Q: What chemical problem does this site pose for a binder?

A: The target, an XRE-family helix-turn-helix DNA-binding transcriptional regulator from Bacteroidota, presents greasy side chains beside charged groups and exposed loop backbone. A binder has to cover the former while making up for any water it strips from the latter.

Q: The target sequence is: MKINRLKAVLAEKSKTNKWLANQLGRSESTISRWCTNEIQPSMDTFVEIAQLLNIDVKELINSTKN

The starting 90-residue minibinder is: SPVEAVLARLKNFVENADSFSSKEALKTRAEELKAEAKSIIEDLLAADDPESLRSLKKAWTHYNKIQRKEHAAQDGGEELDDADDDDDDN

Predicted structure:
Amino acid sequence: MKINRLKAVLAEKSKTNKWLANQLGRSESTISRWCTNEIQPSMDTFVEIAQLLNIDVKELINSTKN
Amino acid sequence: SPVEAVLARLKNFVENADSFSSKEALKTRAEELKAEAKSIIEDLLAADDPESLRSLKKAWTHYNKIQRKEHAAQDGGEELDDADDDDDDN
Repeated sequence: MKINRLKAVLAEKSKTNKWLANQLGRSESTISRWCTNEIQPSMDTFVEIAQLLNIDVKELINSTKN
Repeated sequence: SPVEAVLARLKNFVENADSFSSKEALKTRAEELKAEAKSIIEDLLAADDPESLRSLKKAWTHYNKIQRKEHAAQDGGEELDDADDDDDDN
């Protein structure tokens, strides 16, 4: 079970990894690793992503209580 | 509190990851703790107070460190090269 929904959220907003990389000043490689959940961005970075996408940061995290 | 109990367990794992007798034991414990961390992260995201935000950042940071320890135990032994803002001494 992957903890972050970044890939899904970007697809829902019709945004690319390239777009996000450009917005954050990061490499596309870094964004790809976030999307596969190989690594996680910091919480500060997630807040920034949420602001860029005009969403609540909660949408970036998969909700499973079990 | 349940949140503080989980944070303590996460921190203990991060500090003692080298003490595991096998990669399998480390991976099993890491997965258990990642599940606990995810649960409190969801709860903390629902709260709006400053203390919950501070705890959220701690839980997220520990989750990332646990994932890195688990990844390093798989082989390759490399630190993931994306040192994303993680304040290493926290």

How do they meet?

A: The binder's second and third helices lie against the target, and its acidic tail reaches target R26 and R33. All structures here, and the effects of all replacements, are computed rather than measured. Each mutant is built on the best design so far, called the current lead, and compared with it.

Q: Would you expect L56M+L80F+D82F+D85P to loosen the binder's hold?

A: No, the predicted hold is about the same, so the starting design stays. M56 rests on target M43 as leucine does, and position 85 still grazes target R26. In the tail, F80 leaves target I39, while F82 gives up a hydrogen bond to target T30 and a salt bridge to target R33. Both rings settle against that arginine, perhaps offsetting the losses.

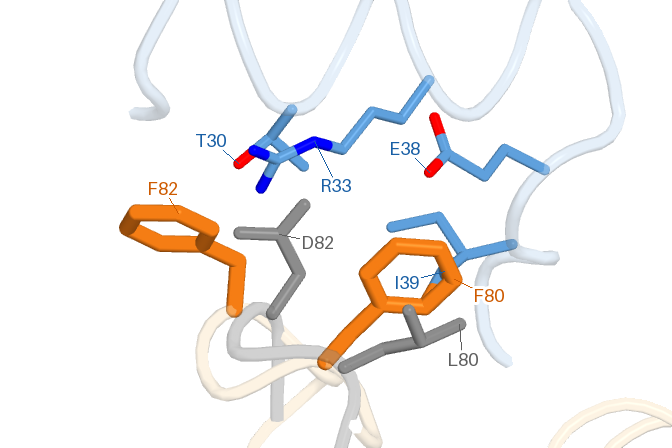
D82F and L80F are shown with old side chains in gray, new ones in orange, and target T30, R33, E38 and I39 in blue. Here and below, any dashes link polar atoms that lie close in one sampled model; the text goes by what most predictions agree on, which may be fewer bonds.

Q: What would you expect E42Y to do to binding strength, if anything?

A: Probably weaken it greatly. In helix 2, E42 lies along target S63, T64 and K65 and hydrogen bonds to that threonine's backbone. The mutant has no reliable pose, so I can only infer that a bulky ring cannot replace the carboxylate against this polar loop.

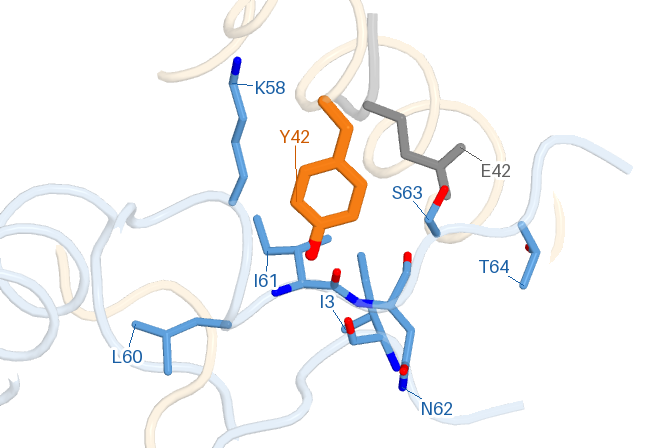
E42Y is overlaid on the earlier pose, near target N62, S63 and T64.

Q: How does K38H+L45F+A83D+D87E fare against the current lead?

A: It fares far better in the prediction and becomes the current lead. In helix 2, K38 touches only target I3, whereas H38 also reaches target M1, N62 and T64 and hydrogen bonds to that asparagine's backbone. F45 keeps leucine's contacts with target K58 and I61 and adds target M43 and V57, plausibly covering the greasy surface more fully. In the tail, D83 only brushes target R26, and position 87 stays free.

The pose also shifts, giving binder E42 a hydrogen bond to target S63 and bringing binder L80 against target E38. The two rings look the likeliest contributors, but no mutant isolates them.

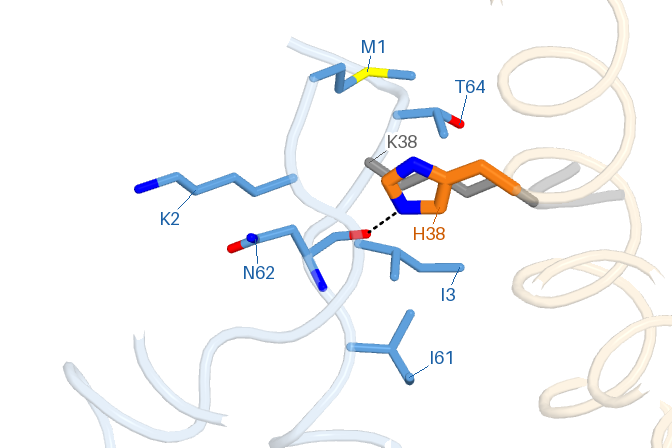
K38H is shown with target M1, I3, N62 and T64.

Q: Does S39T compromise predicted binding relative to the current lead?

A: No, it roughly matches it and is not kept. Serine and threonine alike only skim target T64 from helix 2, so the extra methyl seems to have little to do.

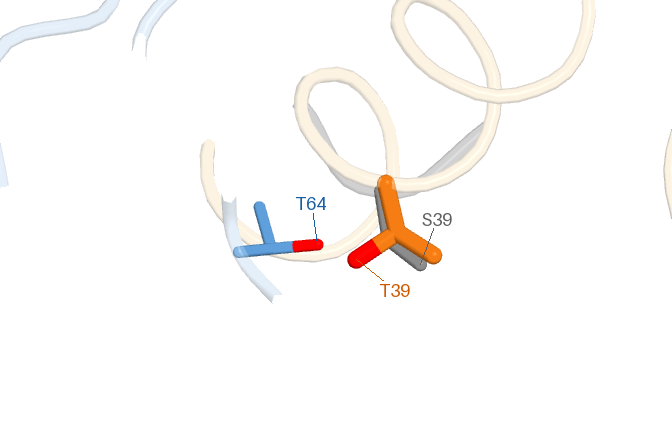
S39T is shown beside target T64.

Q: Would you expect D89N to loosen the hold?

A: No, the modelled hold is essentially unchanged, and D89 stays. Neither residue has a lasting target contact near the tail's tip, which may be why the charge matters little.

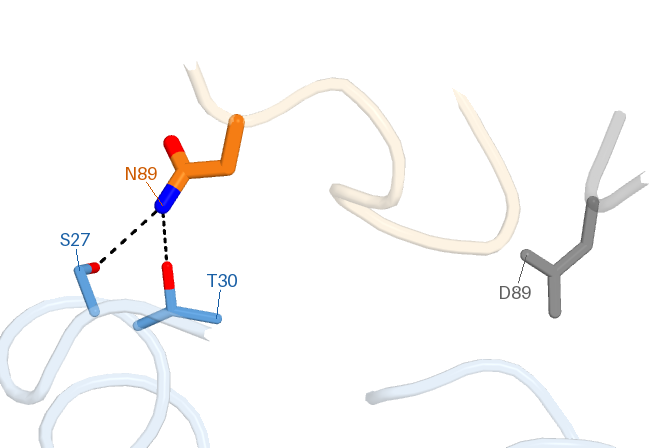
D89N is shown near target S27 and T30, with the old binder overlaid on the new pose.

Q: What is N64Y expected to do to binding?

A: Probably weaken it. Asparagine and tyrosine both sit against target Q40 from helix 3, so the contacts don't explain the loss. The ring may be too bulky for this spot.

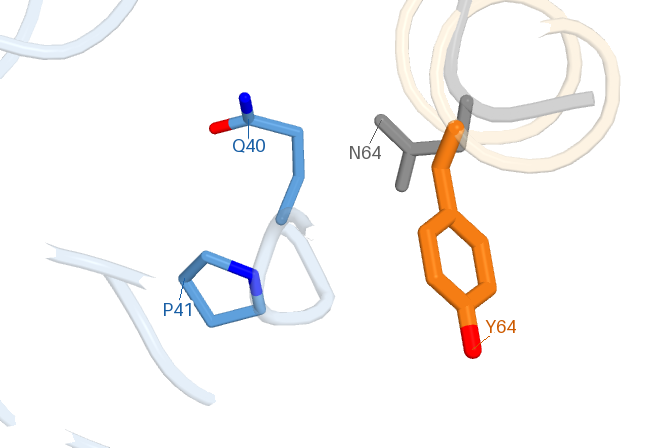
N64Y is shown with target Q40 and P41.

Q: How does K34L compare with the current lead?

A: It is predicted to fare better and is carried forward. Neither residue at this helix 2 position touches the target steadily. Elsewhere, binder I41 gains contact with target I3 and binder H71 with target E38, while binder Q67 loses its hydrogen bond to that glutamate's backbone. The benefit looks indirect, perhaps through how the helix settles.

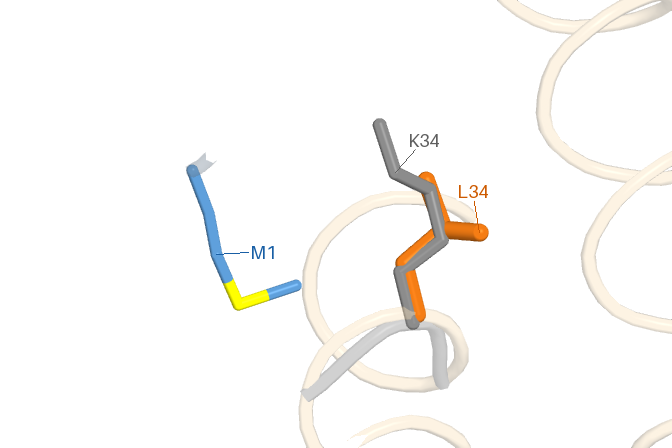
K34L is shown near target M1.

Q: Does L56Q+Y63D+N64Y+D84E compromise modelled binding?

A: Yes, the predicted loss is large, and no dependable pose emerges. In the current lead, L56 covers target M43, Y63 covers target I3 and Q40, and D84 makes a backbone hydrogen bond to target R26. Polar replacements at 56 and 63 plausibly suit greasy partners poorly, and N64Y is already unfavorable alone, but the blame cannot be apportioned.

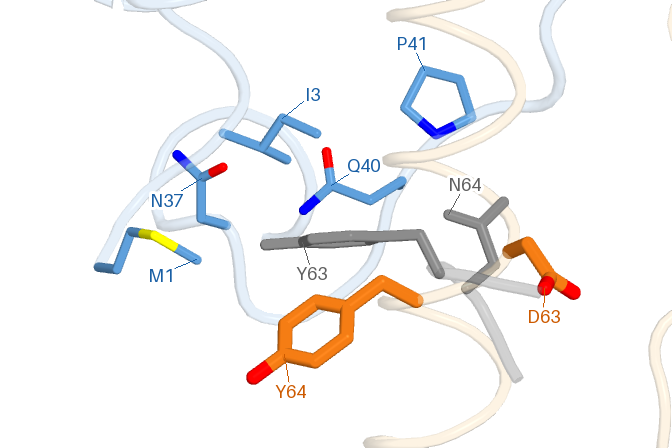
Y63D and N64Y are overlaid on the earlier pose, near target I3, Q40 and P41.

Q: Would you expect A35G to loosen the hold?

A: Yes, the predicted hold loosens. Neither residue has a steady target contact, though binder H71 loses touch with target E38. Glycine favors helices less than alanine does, so it may unsettle helix 2.

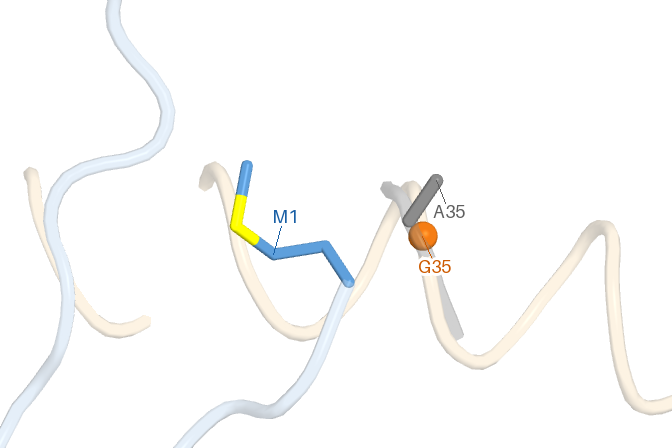
A35G is shown near target M1.

Q: What effect on binding would you expect from Q67M?

A: Probably a severe weakening. From helix 3, Q67 hydrogen bonds to target Q40 and the backbone of target N37. Methionine has similar reach but no amide to make those bonds, which may be why the mutant cannot be placed with confidence.

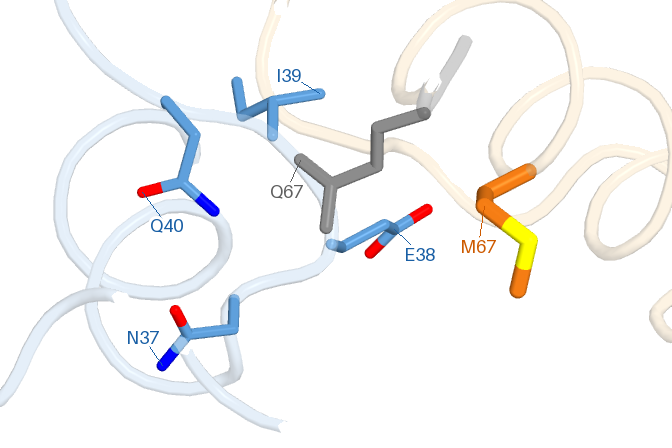
Q67M is overlaid on the earlier pose, beside target N37, E38, I39 and Q40.

Q: How does I41L+Y63K+D83E+D85I fare?

A: It fares far worse in the prediction, with no trustworthy pose. Binder I41 and Y63 both rest on target I3 in the current lead, so reshaping one and charging the other could spoil that cluster. The tail replacements near target R26 may also contribute.

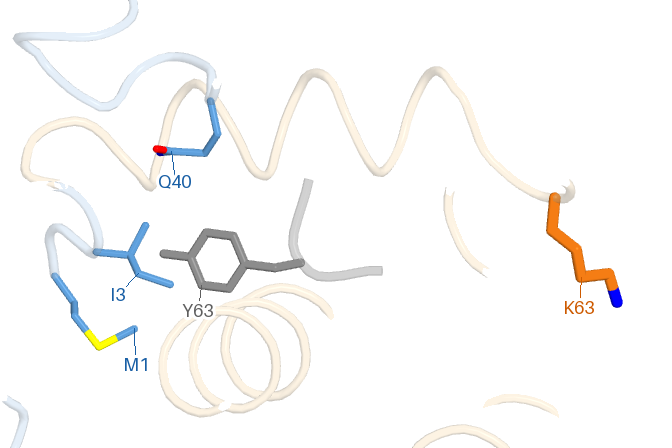
Y63K is overlaid on the earlier pose, near target M1, I3 and Q40.

Q: Does N64H compromise predicted binding?

A: Yes, the computed loss is large. N64 nestles against target Q40, but the mutant's pose is too uncertain to assign contacts. With tyrosine also unfavorable, the position seems to prefer a small amide to a ring, though size alone cannot explain why histidine costs so much.

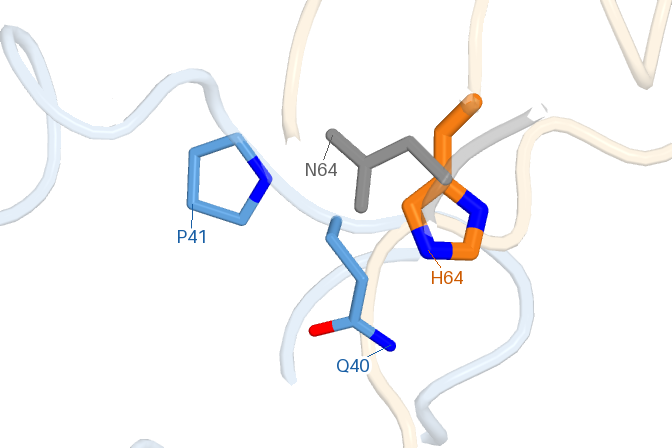
N64H is overlaid on the earlier pose, beside target Q40 and P41.

Q: Would you expect D83M to loosen the hold?

A: No, the predicted hold is about equal, and D83 stays. Its backbone hydrogen bond to target R26 disappears, and methionine finds no stable partner. However, binder D82 gains a salt bridge to target R33 and binder D84 leans on target R26, suggesting that the tail rearranges to compensate.

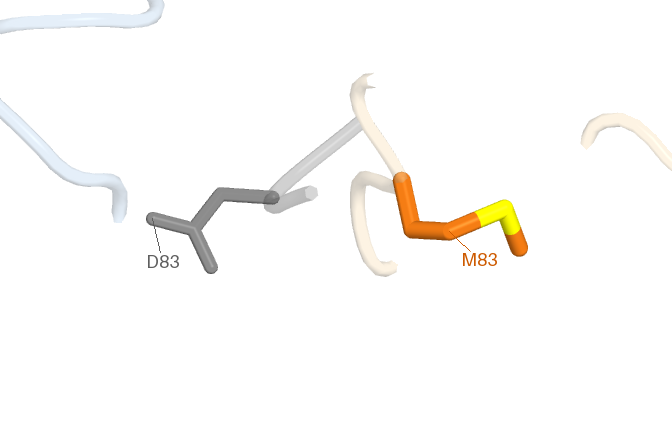
D83M is shown with the old binder overlaid on the new pose and no target residue close enough to draw.

Q: What would you expect Y63L to do to binding strength?

A: Probably weaken it. Leucine keeps tyrosine's contact with target I3 but not with target Q40. Binder I41 also loses target I3, and binder F45 loses target I61. New contacts, including hydrogen bonds from binder N64 and D84, apparently fall short of compensating. The broad ring may help seat both helices.

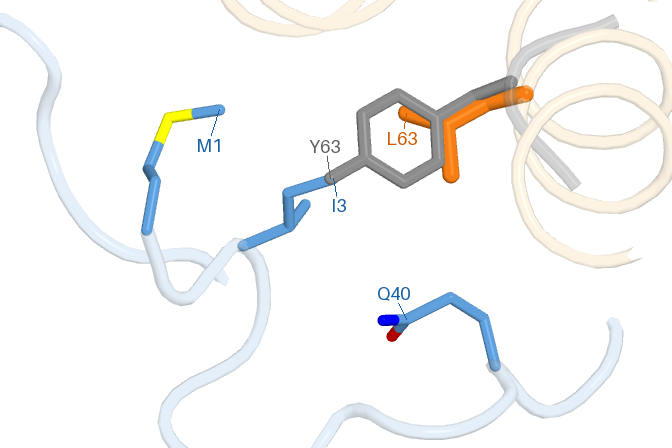
Y63L is shown with target M1, I3 and Q40.

Q: How does L56Y+Q67N+E78D+D81Y compare with the current lead?

A: It is predicted to fare far worse. N67 merely grazes target N37 and E38, without glutamine's hydrogen bonds, and binder I41 loses target I3. Y56 still meets target M43, D78 avoids glutamate's like-charge approach to target E38, and position 81 trades a faint touch on target R33 for one on target I39. The shortened amide at 67 is a reasonable suspect, though it is not isolated.

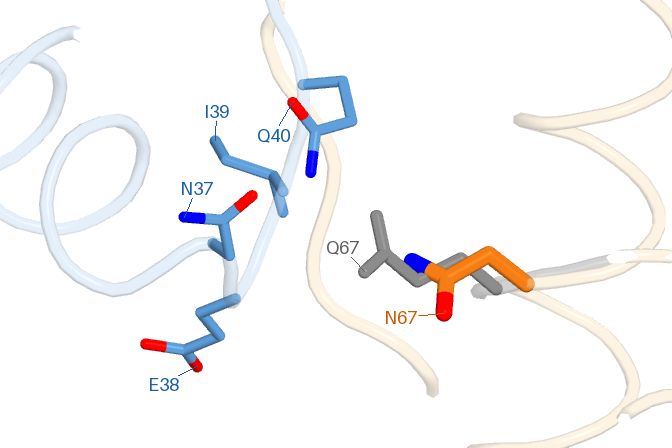
Q67N is shown with target N37, E38, I39 and Q40.

Q: Does D84W compromise modelled binding?

A: Yes, predicted binding suffers. The backbone hydrogen bond to target R26 goes, and tryptophan finds no lasting contact. An acid may suit this arginine-bearing surface better, but a similar bond is lost harmlessly at binder position 83, so the explanation is incomplete.

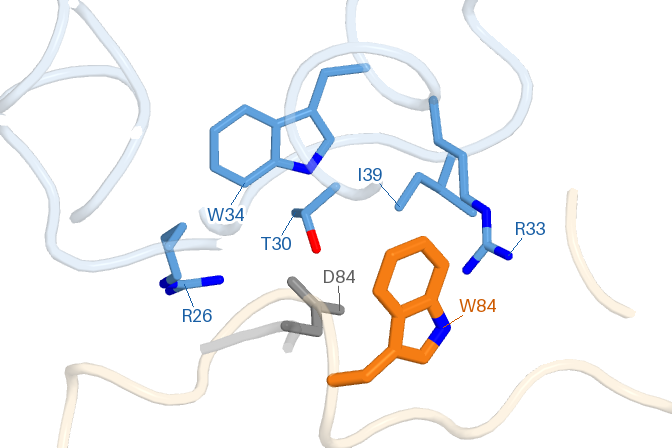
D84W is shown with target R26, T30, R33, W34 and I39.

Q: Would you expect D49T+Y63L+L80P+D85V to loosen the hold?

A: Yes, it loosens in the prediction. L63 again misses target Q40, and P80 abandons target E38 and I39, just brushing target R33. Loop residues T49 and V85 have no steady partners. Binder H38 also loses target M1, and binder I41 loses target I3. Y63L alone could account for the decline.

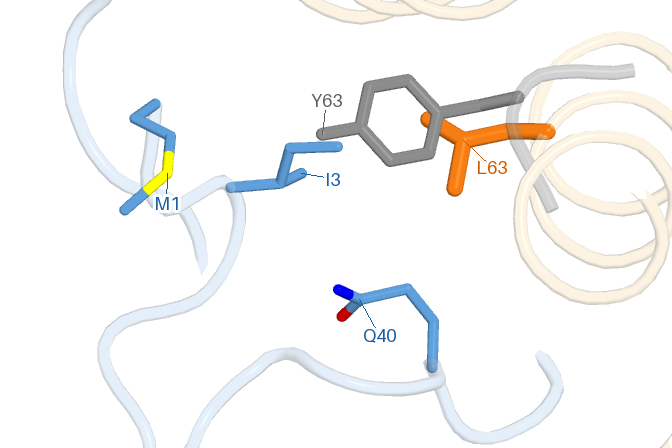
Y63L in this combined mutant is shown with target M1, I3 and Q40.

Q: What is L56A+Y63L+D83A+D85V expected to do to binding?

A: Probably weaken it. A56 no longer reaches target M43, L63 retains only target I3, and positions 83 and 85 leave target R26. Binder H38 loses target M1 and binder I41 loses target I3, while binder L34 and D84 gain contacts. With Y63L present, the cost of the other replacements is unclear.

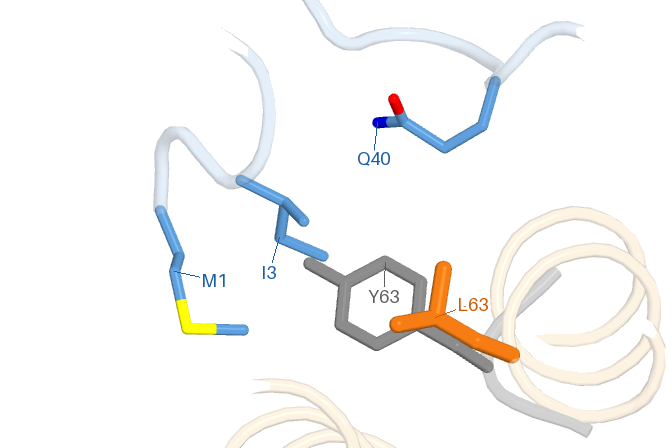
Y63L is shown in this mutant beside target M1, I3 and Q40.

Q: Which design comes out best overall?

A: The one carrying K34L+K38H+L45F+A83D+D87E. It is predicted to bind far better than the start, with a confidently modelled interface.

Its sequence is: SPVEAVLARLKNFVENADSFSSKEALKTRAEELLAEAHSIIEDLFAADDPESLRSLKKAWTHYNKIQRKEHAAQDGGEELDDDDDDEDDN

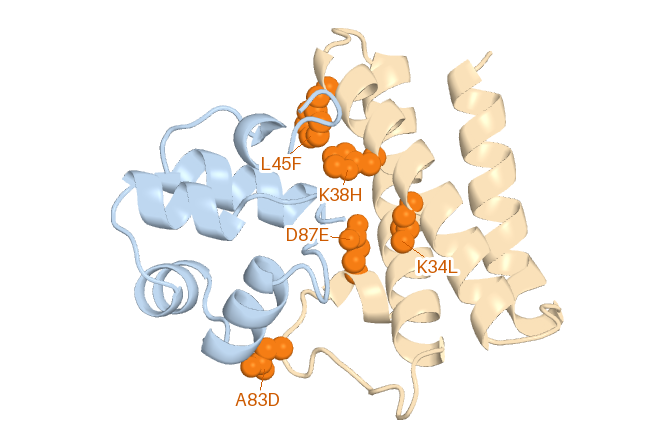
The whole final complex shows the target in pale blue and the binder in pale orange, with side chains that differ from the start as orange spheres.

Q: What does this target want from a binder?

A: The predictions favor a hydrophobic center edged with hydrogen bonds. Binder W60, never varied here, spans target I3, M43, F46 and I61 and hydrogen bonds to the backbone of target P41. Binder F45 and L56 add nonpolar cover over target M43, while binder H38, I41 and an aromatic Y63 gather around target I3. The rings at 38 and 45 are supported only as part of a group, and leucine at 34 seems to help indirectly.

At the edges, the predictions favor glutamate at binder position 42 for target S63 and T64, a compact asparagine at 64 against target Q40, and glutamine at 67 to reach target N37 and Q40. The tail is more forgiving, although aspartate is preferred to tryptophan at 84. They argue against rings at binder positions 42 and 64, glycine at 35, and giving up either the tyrosine at 63 or the long amide at 67.